# Fitting a minibinder to the strands of threonine dehydratase

An arginine reached out from a strand of the target, threonine dehydratase from Bacillaceae, offering a charged tip and a long hydrocarbon stem. Around it lay threonines, valines, a glycine and several acidic residues. A helical minibinder of 78 residues was modelled against this surface.

Target sequence: MEYSLYKKDGKFPCDVTVDYENMVFTVRDSDTTGEVFNSASEVAEWIKQHWSVDQFQQPDDYYDLMKHLESSLQEEIKYE

Starting binder: SRERELEEAIKRAKELLKEYWDNLSEKSKEIAIKILNNPKILERVVRKVVERFGAREFEDEPTKAVLYLIAAYRRIFQ

Modelled complex:
């Protein structure tokens, strides 16, 4: 799955990739810098530390992203 | 051909890793060095990205494609 979110002041969209089939977990921030992770839980922790719902034009995009990440955590325990 | 497409993607991936170097975290820079210094590793990660995301990713979304190369390395070799 890929998620695109727009910050209020961001020049570029934020992009989050969570792909269990290929084990791809990435975040690209609104300044086009990015980070690679080993799991959806690491992605969720990074987002909680670096983003807040108030930064986004559509708060529901943030809530939907976090909801999907939370639903993925049980699978990671088995296969990480 | 698929072989020509892969060869072109390898060349492009090498260029993108260098061009977008400053966008990478310190950990991702360490991996990028390993990819750039070993042609077999470079081919392996590029093949993985092309198979999953398509070769056009390197042209359409270069900063994401670079992250996907790093992710492929971690999955294959770590």
């Amino acid at each position: 799955m890929e998620y695109s979110l727009y910050k209020k002041d961001g020049k570029f969209p934020c992009d989050v990739t969570v792909d269990y089939e290929n084990m791809v977990f990435t975040v690209r921030d609104s300044d086009t810098t990015g980070e690679v992770f080993n799991s959806a839980s690491e992605v969720a922790e990074w987002i909680k530390q670096h983003w807040s719902v108030d930064q986004f034009q559509q708060p529901d995009d943030y809530y939907d992203l976090m909801k999907h990440l939370e639903s993925s955590l049980q699978e990671e325990i088995k296969y990480e | 051909s698929r072989e020509r497409e892969l060869e072109e993607a390898i060349k492009r991936a090498k260029e993108l890793l260098k061009e977008y170097w400053d966008n990478l975290s310190e950990k991702s820079k360490e991996i990028a060095i390993k990819i750039l210094n070993n042609p077999k590793i470079l081919e392996r990660v590029v093949r993985k990205v092309v198979e999953r995301f398509g070769a056009r990713e390197f042209e359409d979304e270069p900063t994401k494609a670079v992250l996907y190369l790093i992710a492929a390395y971690r999955r294959i070799f770590q």

Binding was never measured here, and every structure and outcome came from a computer prediction. In each trial, a script made one or more swaps in the parent sequence, meaning the best design up to that point.

The arginine was the target's R28. At the start, the binder's helix 5 lay across the strands, with T63, K64 and L67 meeting that arginine, joined by E61 from the preceding loop. Binder helices 1 and 3 supplied further contacts.

## Around the arginine and the strand edge

Trial 1 made the swap K64L in helix 5, which was predicted to boost binding greatly. The lysine had formed a salt bridge with target E2 while resting against target D15 and R28. Leucine gave up the bridge and kept the other contacts. A plausible reading is that a nonpolar side chain suited the stem of R28 and avoided putting another positive charge beside it. K64L entered the parent sequence.

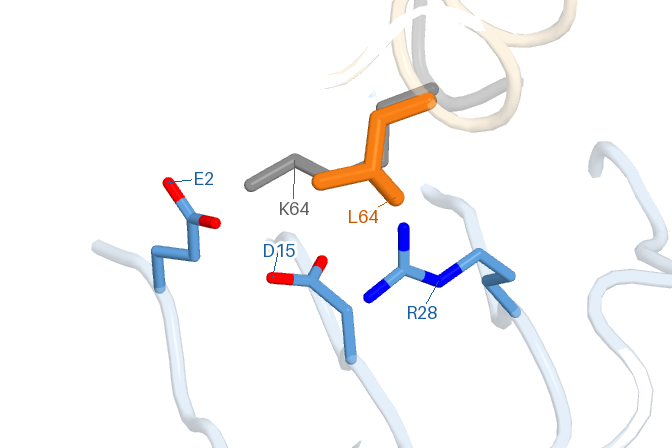
K64L beside target E2, D15 and R28, with the old side chain in gray, the new one in orange and target residues in blue. These views use one predicted model apiece and draw its polar contacts as dashes; a bond that most other predictions lack is treated as absent in the text.

In trial 2, S28L in helix 2 was predicted to diminish binding. The serine had only grazed target V36, whereas leucine settled against both E35 and V36. Meanwhile, the backbone hydrogen bond between binder N23 and target G34 disappeared, suggesting that the added bulk nudged the binder off the strand edge. Serine stayed.

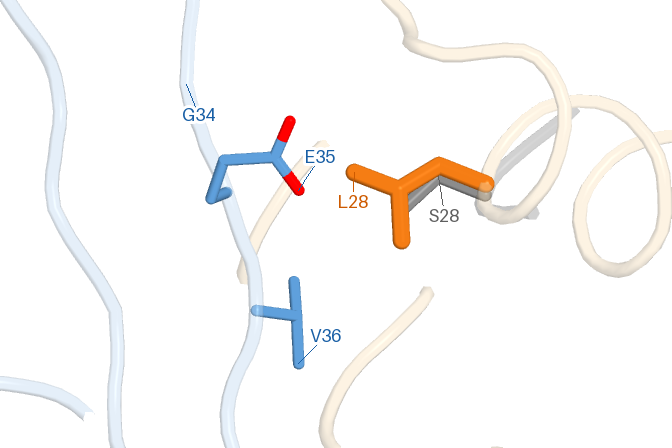
S28L with target G34, E35 and V36.

Trial 3 combined N23Q+R75H, and the pair was predicted to diminish binding sharply. In helix 1, N23 had made hydrogen bonds to the side chain and backbone of target T32, touched T33 and bonded backbone to backbone with G34. In helix 5, R75 had leaned on target M23. The variant could not be placed reliably on the target. Glutamine may have been too long for that close polar fit, or histidine too short to reach M23, and neither was kept.

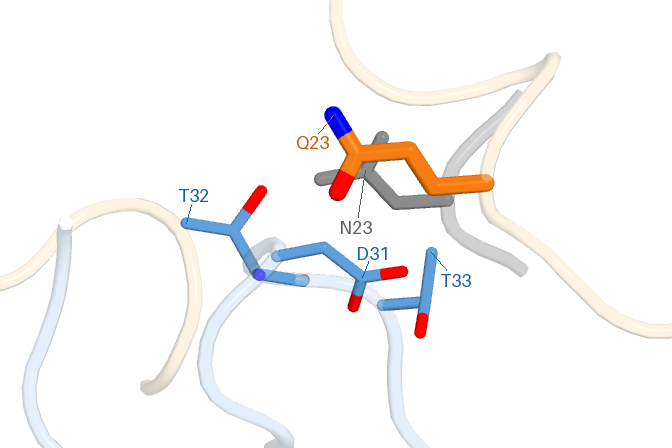
N23Q laid onto the earlier design's pose, near target D31, T32 and T33.

## Helices 3 and 5 across the strands

F53L+R74K, in trial 4, was predicted to diminish binding substantially. F53 in helix 3 had covered target T17 and V24, while R74 in helix 5 had donated hydrogen bonds to target N38 and the backbone of V36. No dependable arrangement emerged for the variant. Both swaps preserved chemical class, but they removed a flat ring and a branched hydrogen bond donor, either of which could have mattered. The parent sequence stood.

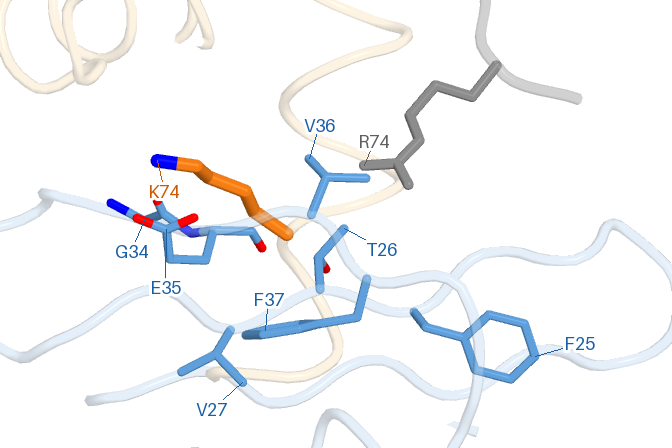
R74K superimposed on the earlier pose, with target residues including G34, E35, V36 and F37.

Trial 5 tested R52N+L67K, which was predicted to diminish binding by a wide margin. R52 in helix 3 had formed a salt bridge with target D19 and touched N22. L67 had nestled among target T26, R28, G34 and V36. The new complex was too uncertain to read, but the swaps removed a charge pair and put a positive group near the target's arginine. Their effects could not be separated, and both were dropped.

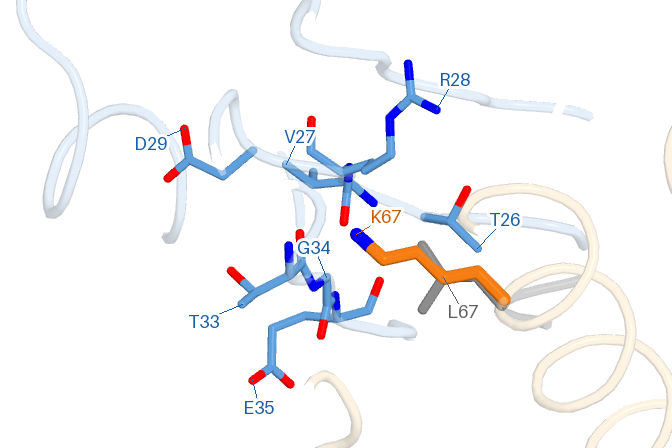
L67K laid onto the earlier pose, with target residues including T26, R28 and G34.

With L64K+Y68F, trial 6 was predicted to diminish binding severely. L64 had lain against target D15 and R28. One helical turn along, Y68 had covered target T17, V24 and T26 and made a hydrogen bond to T17. The variant found no convincing position and was discarded. It differed from the starting binder only by the tyrosine's hydroxyl, which suggests that this bond helped locate the helix, at least with lysine at position 64.

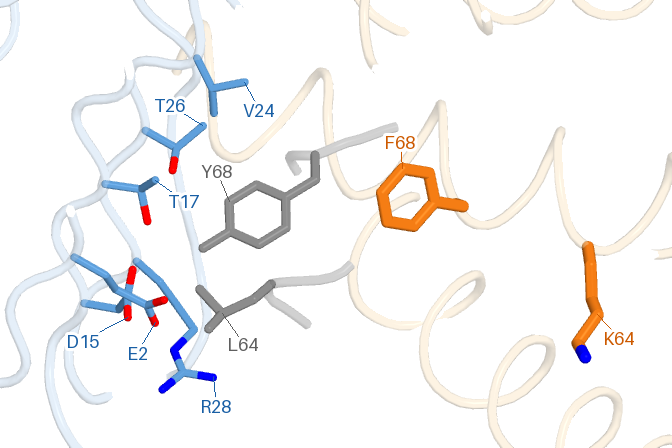
Y68F and L64K on the earlier pose, beside target E2, D15, T17, V24, T26 and R28.

Trial 7 placed K48N+R52H in helix 3 and was predicted to diminish binding greatly. K48 had touched target N22 and hydrogen bonded to it, while R52 had reached both N22 and D19. The variant's placement was unreliable. Shorter, largely uncharged side chains may have failed to span the gap, although neither swap was tested alone. Both were left behind.

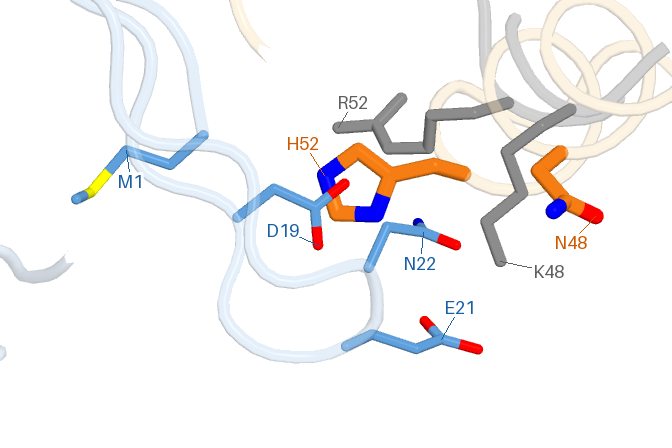
R52H and K48N overlaid on the earlier pose, near target M1, D19, E21 and N22.

## Along helix 5 and its leading loop

The swap in trial 8, I76L near the end of helix 5, was predicted to diminish binding strongly. Neither isoleucine nor leucine made steady contact with the target, so the contacts did not explain the result. The parent sequence kept I76.

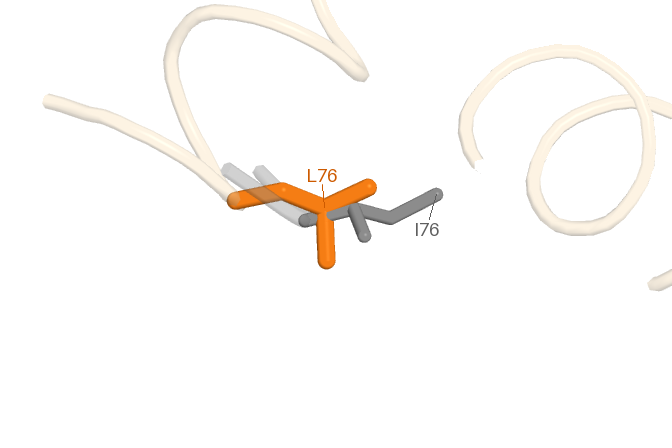
I76L, with no target residue close enough to be drawn.

Trial 9 introduced L67S, which was predicted to diminish binding steeply. Leucine had filled the space bounded by target T26, R28, G34 and V36, and with serine the binder had no trustworthy position. Because glycine lacks a side chain, G34 probably left a hollow that leucine could fill and a small polar residue could not. Leucine remained.

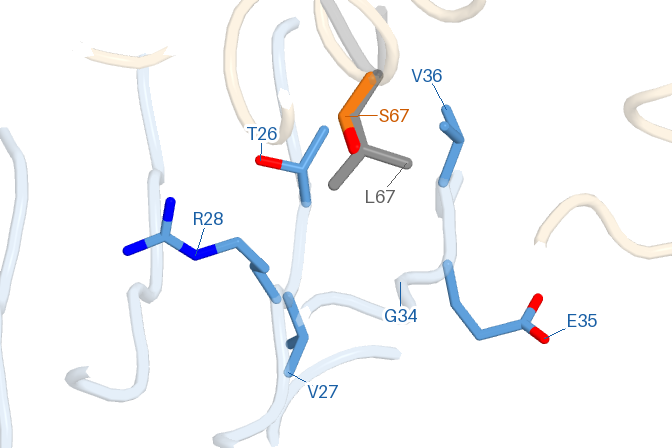
L67S set onto the earlier pose, among target residues including T26, R28, G34 and V36.

In trial 10, L64K+R74K was predicted to diminish binding. K64 formed salt bridges with target E2 and D15 and still touched R28. K74 kept the hydrogen bond to target N38 and rested on V36, but lacked arginine's bond to the V36 backbone. Added salt bridges thus did not ensure a better design, and the pair was rejected. Since K74 allowed a defined complex here, F53L may have contributed in trial 4, though the backgrounds differed.

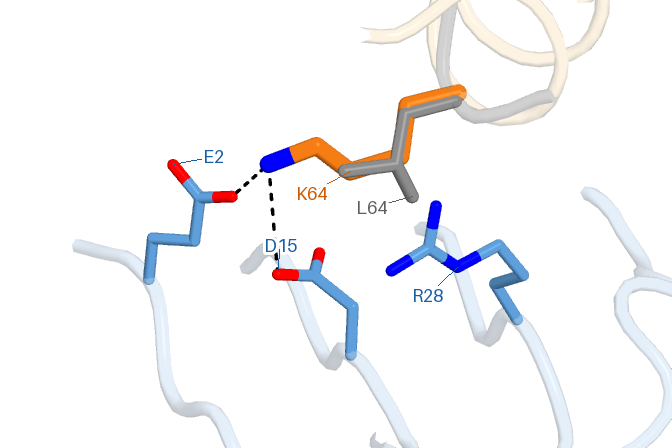
L64K with target E2, D15 and R28.

Trial 11 paired L64V+A71T, a combination predicted to diminish binding heavily. L64 had contacted target D15 and R28, and the small A71 had sat against target V24. The variant yielded no credible complex. Valine and threonine both branch close to the backbone, which helices tend to disfavor, and threonine may also have crowded V24. Neither swap could be singled out, and neither was retained.

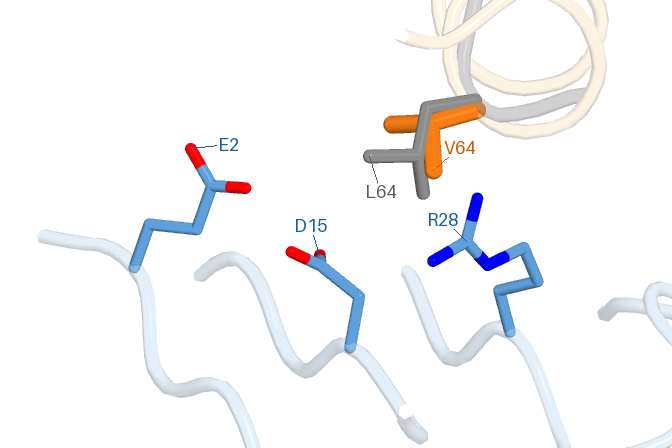
L64V laid onto the earlier pose, beside target E2, D15 and R28.

L67Y, the swap in trial 12, was predicted to diminish binding greatly. Tyrosine kept leucine's partners, added target T33 and made hydrogen bonds to the backbones of T32 and G34. However, binder N23 lost its backbone bond to G34, as it had with S28L. The larger ring seems to have gained contacts at the expense of the existing fit along the strand edge. The parent sequence was unchanged.

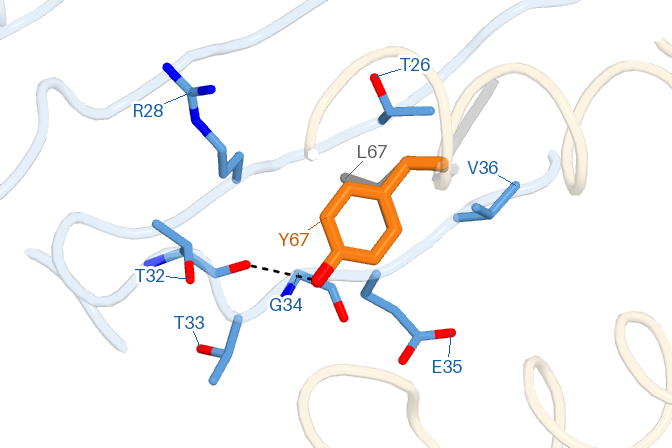
L67Y among target T26, R28 and the stretch from T32 to V36.

Trial 13 made T63S at the start of helix 5, and this was predicted to diminish binding. Serine preserved the hydrogen bond to target R28 but no longer touched T32. Threonine's extra methyl group apparently supplied useful packing, and T63 stayed.

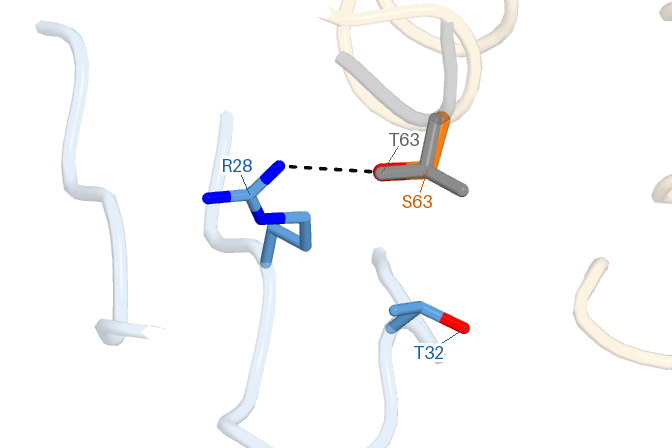
T63S with target R28 and T32.

In trial 14, the loop swap E61F was predicted to diminish binding drastically. Glutamate had formed a salt bridge with target R28, while the phenylalanine variant could not be positioned with confidence. Aromatic rings can stack on arginine, but this position appeared to need the opposite charge. E61 was retained.

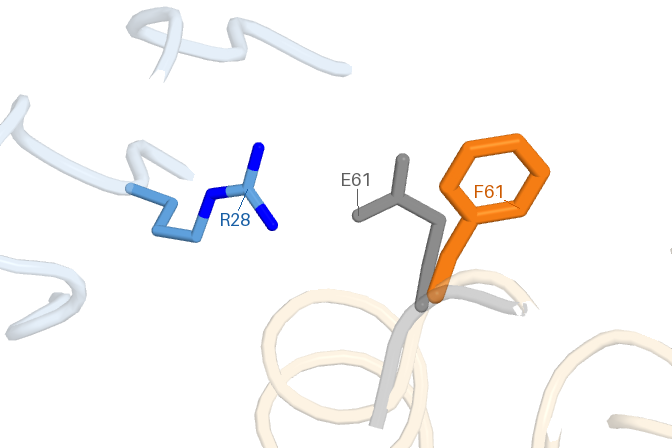
E61F superimposed on the earlier pose, next to target R28.

Trial 15 brought together L64A+L67K and was predicted to diminish binding sharply. Both leucines had flanked target R28, with L64 also touching D15 and L67 reaching T26, G34 and V36. No reliable new contacts could be assigned. Shrinking one leucine and replacing the other with a positive residue probably stripped away the arginine's nonpolar surroundings. The pair was set aside.

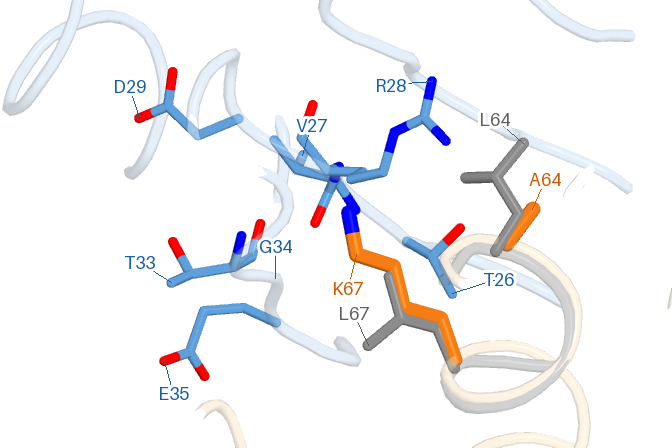
L67K and L64A on the earlier pose, with target residues including T26, R28 and G34.

For trial 16 the swap was L67V, predicted to diminish binding by a large amount. Leucine's fit among target T26, R28, G34 and V36 gave way to an uncertain placement. Valine is also nonpolar, so hydrophobicity alone seemed insufficient, and leucine's reach and shape probably mattered too. The parent sequence kept L67.

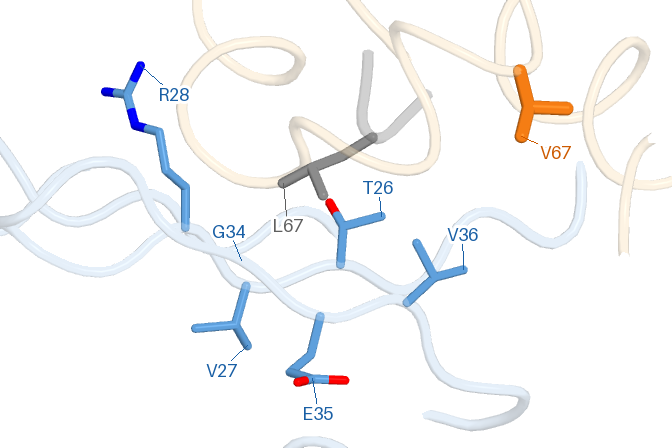
L67V overlaid on the earlier pose, with target residues including T26, R28, G34 and V36.

## The asparagine loop and the neighboring threonines

Trial 17 made N38D+K48F, which was predicted to boost binding. The binder's residue 38, in a loop, had no steady target contact before or after. In helix 3, F48 gave up lysine's hydrogen bond to target N22 but lay against both N22 and V24. Nearby, binder R52 exchanged its salt bridge with target D19 for a hydrogen bond to N22. The ring may have extended the nonpolar cover over V24, although an indirect contribution from N38D could not be excluded. Both swaps joined the parent sequence.

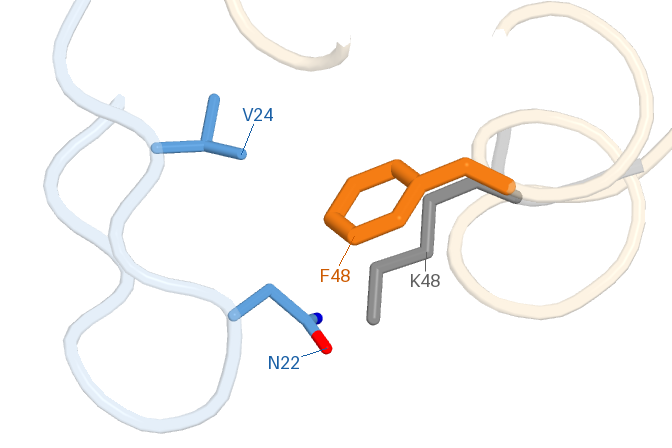
K48F with target N22 and V24.

In trial 18, L67T was predicted to diminish binding severely. Threonine still touched target T26 and G34 but fell short of R28 and V36. Binder A71 picked up a contact with V36, while binder Y68 lost T26 and binder N23 lost both T33 and its bond to the T32 backbone. A shorter, more polar residue at the center apparently disturbed the surrounding interface, and the swap was dropped.

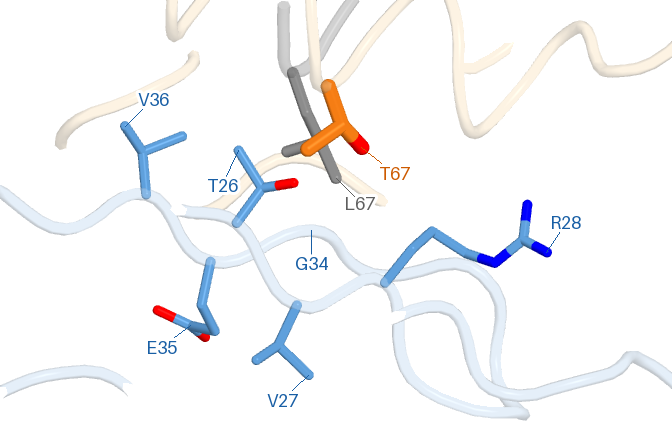
L67T among target residues including T26, R28, G34 and V36.

Trial 19 tested L64Q, and it was predicted to diminish binding. In this parent sequence, leucine rested against target D15, whereas glutamine made hydrogen bonds to target T17 and T26. As with lysine, the polar contacts may not have repaid the cost of drawing a polar group out of water. L64 remained.

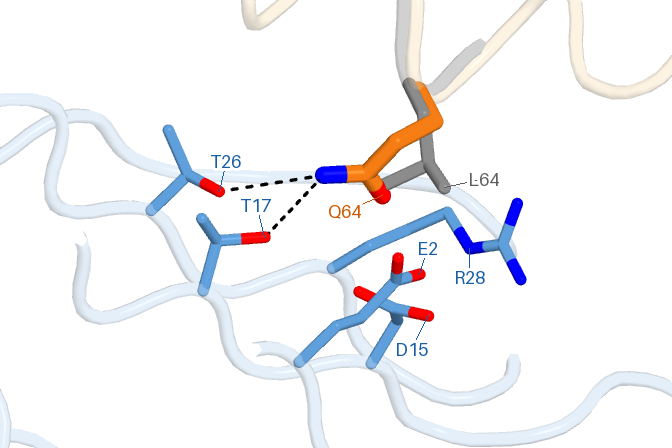
L64Q with target E2, D15, T17, T26 and R28.

## The whole interface

The best design overall came from trial 17 and carried N38D+K48F+K64L. Together, these swaps were predicted to boost binding greatly over the starting binder, and the interface was modelled with confidence.

Final binder: SRERELEEAIKRAKELLKEYWDNLSEKSKEIAIKILNDPKILERVVRFVVERFGAREFEDEPTLAVLYLIAAYRRIFQ

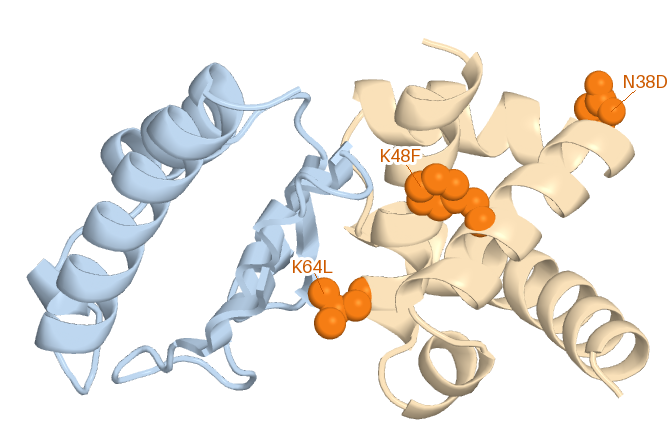
The whole final complex, with the target in pale blue, the binder in pale orange and side chains that differ from the start as orange spheres.

The predictions favored a binder built around target R28. On the binder, that meant glutamate at 61 to pair with the charge, threonine at 63 to hydrogen bond and pack, and leucines at 64 and 67. Leucine outperformed lysine and glutamine at 64, while at 67 serine, threonine, valine and tyrosine each fared far worse.

Around target V24, the favored design used aromatic side chains at binder positions 48, 53 and 68, including the tyrosine hydroxyl directed at target T17, with a small alanine at 71. Binder N23 and R74 supplied hydrogen bonds along the target stretch from T32 to N38. These preferences were less certain, because they came from paired swaps.

The predictions argued against positive charge beside target R28, against shortening the central leucines and against bulk that cost binder N23 its backbone bond to target G34. They also favored keeping binder I76, for reasons the contacts did not reveal. On this surface, a nonpolar side chain of fitting shape was often predicted to serve binding better than an added salt bridge or hydrogen bond.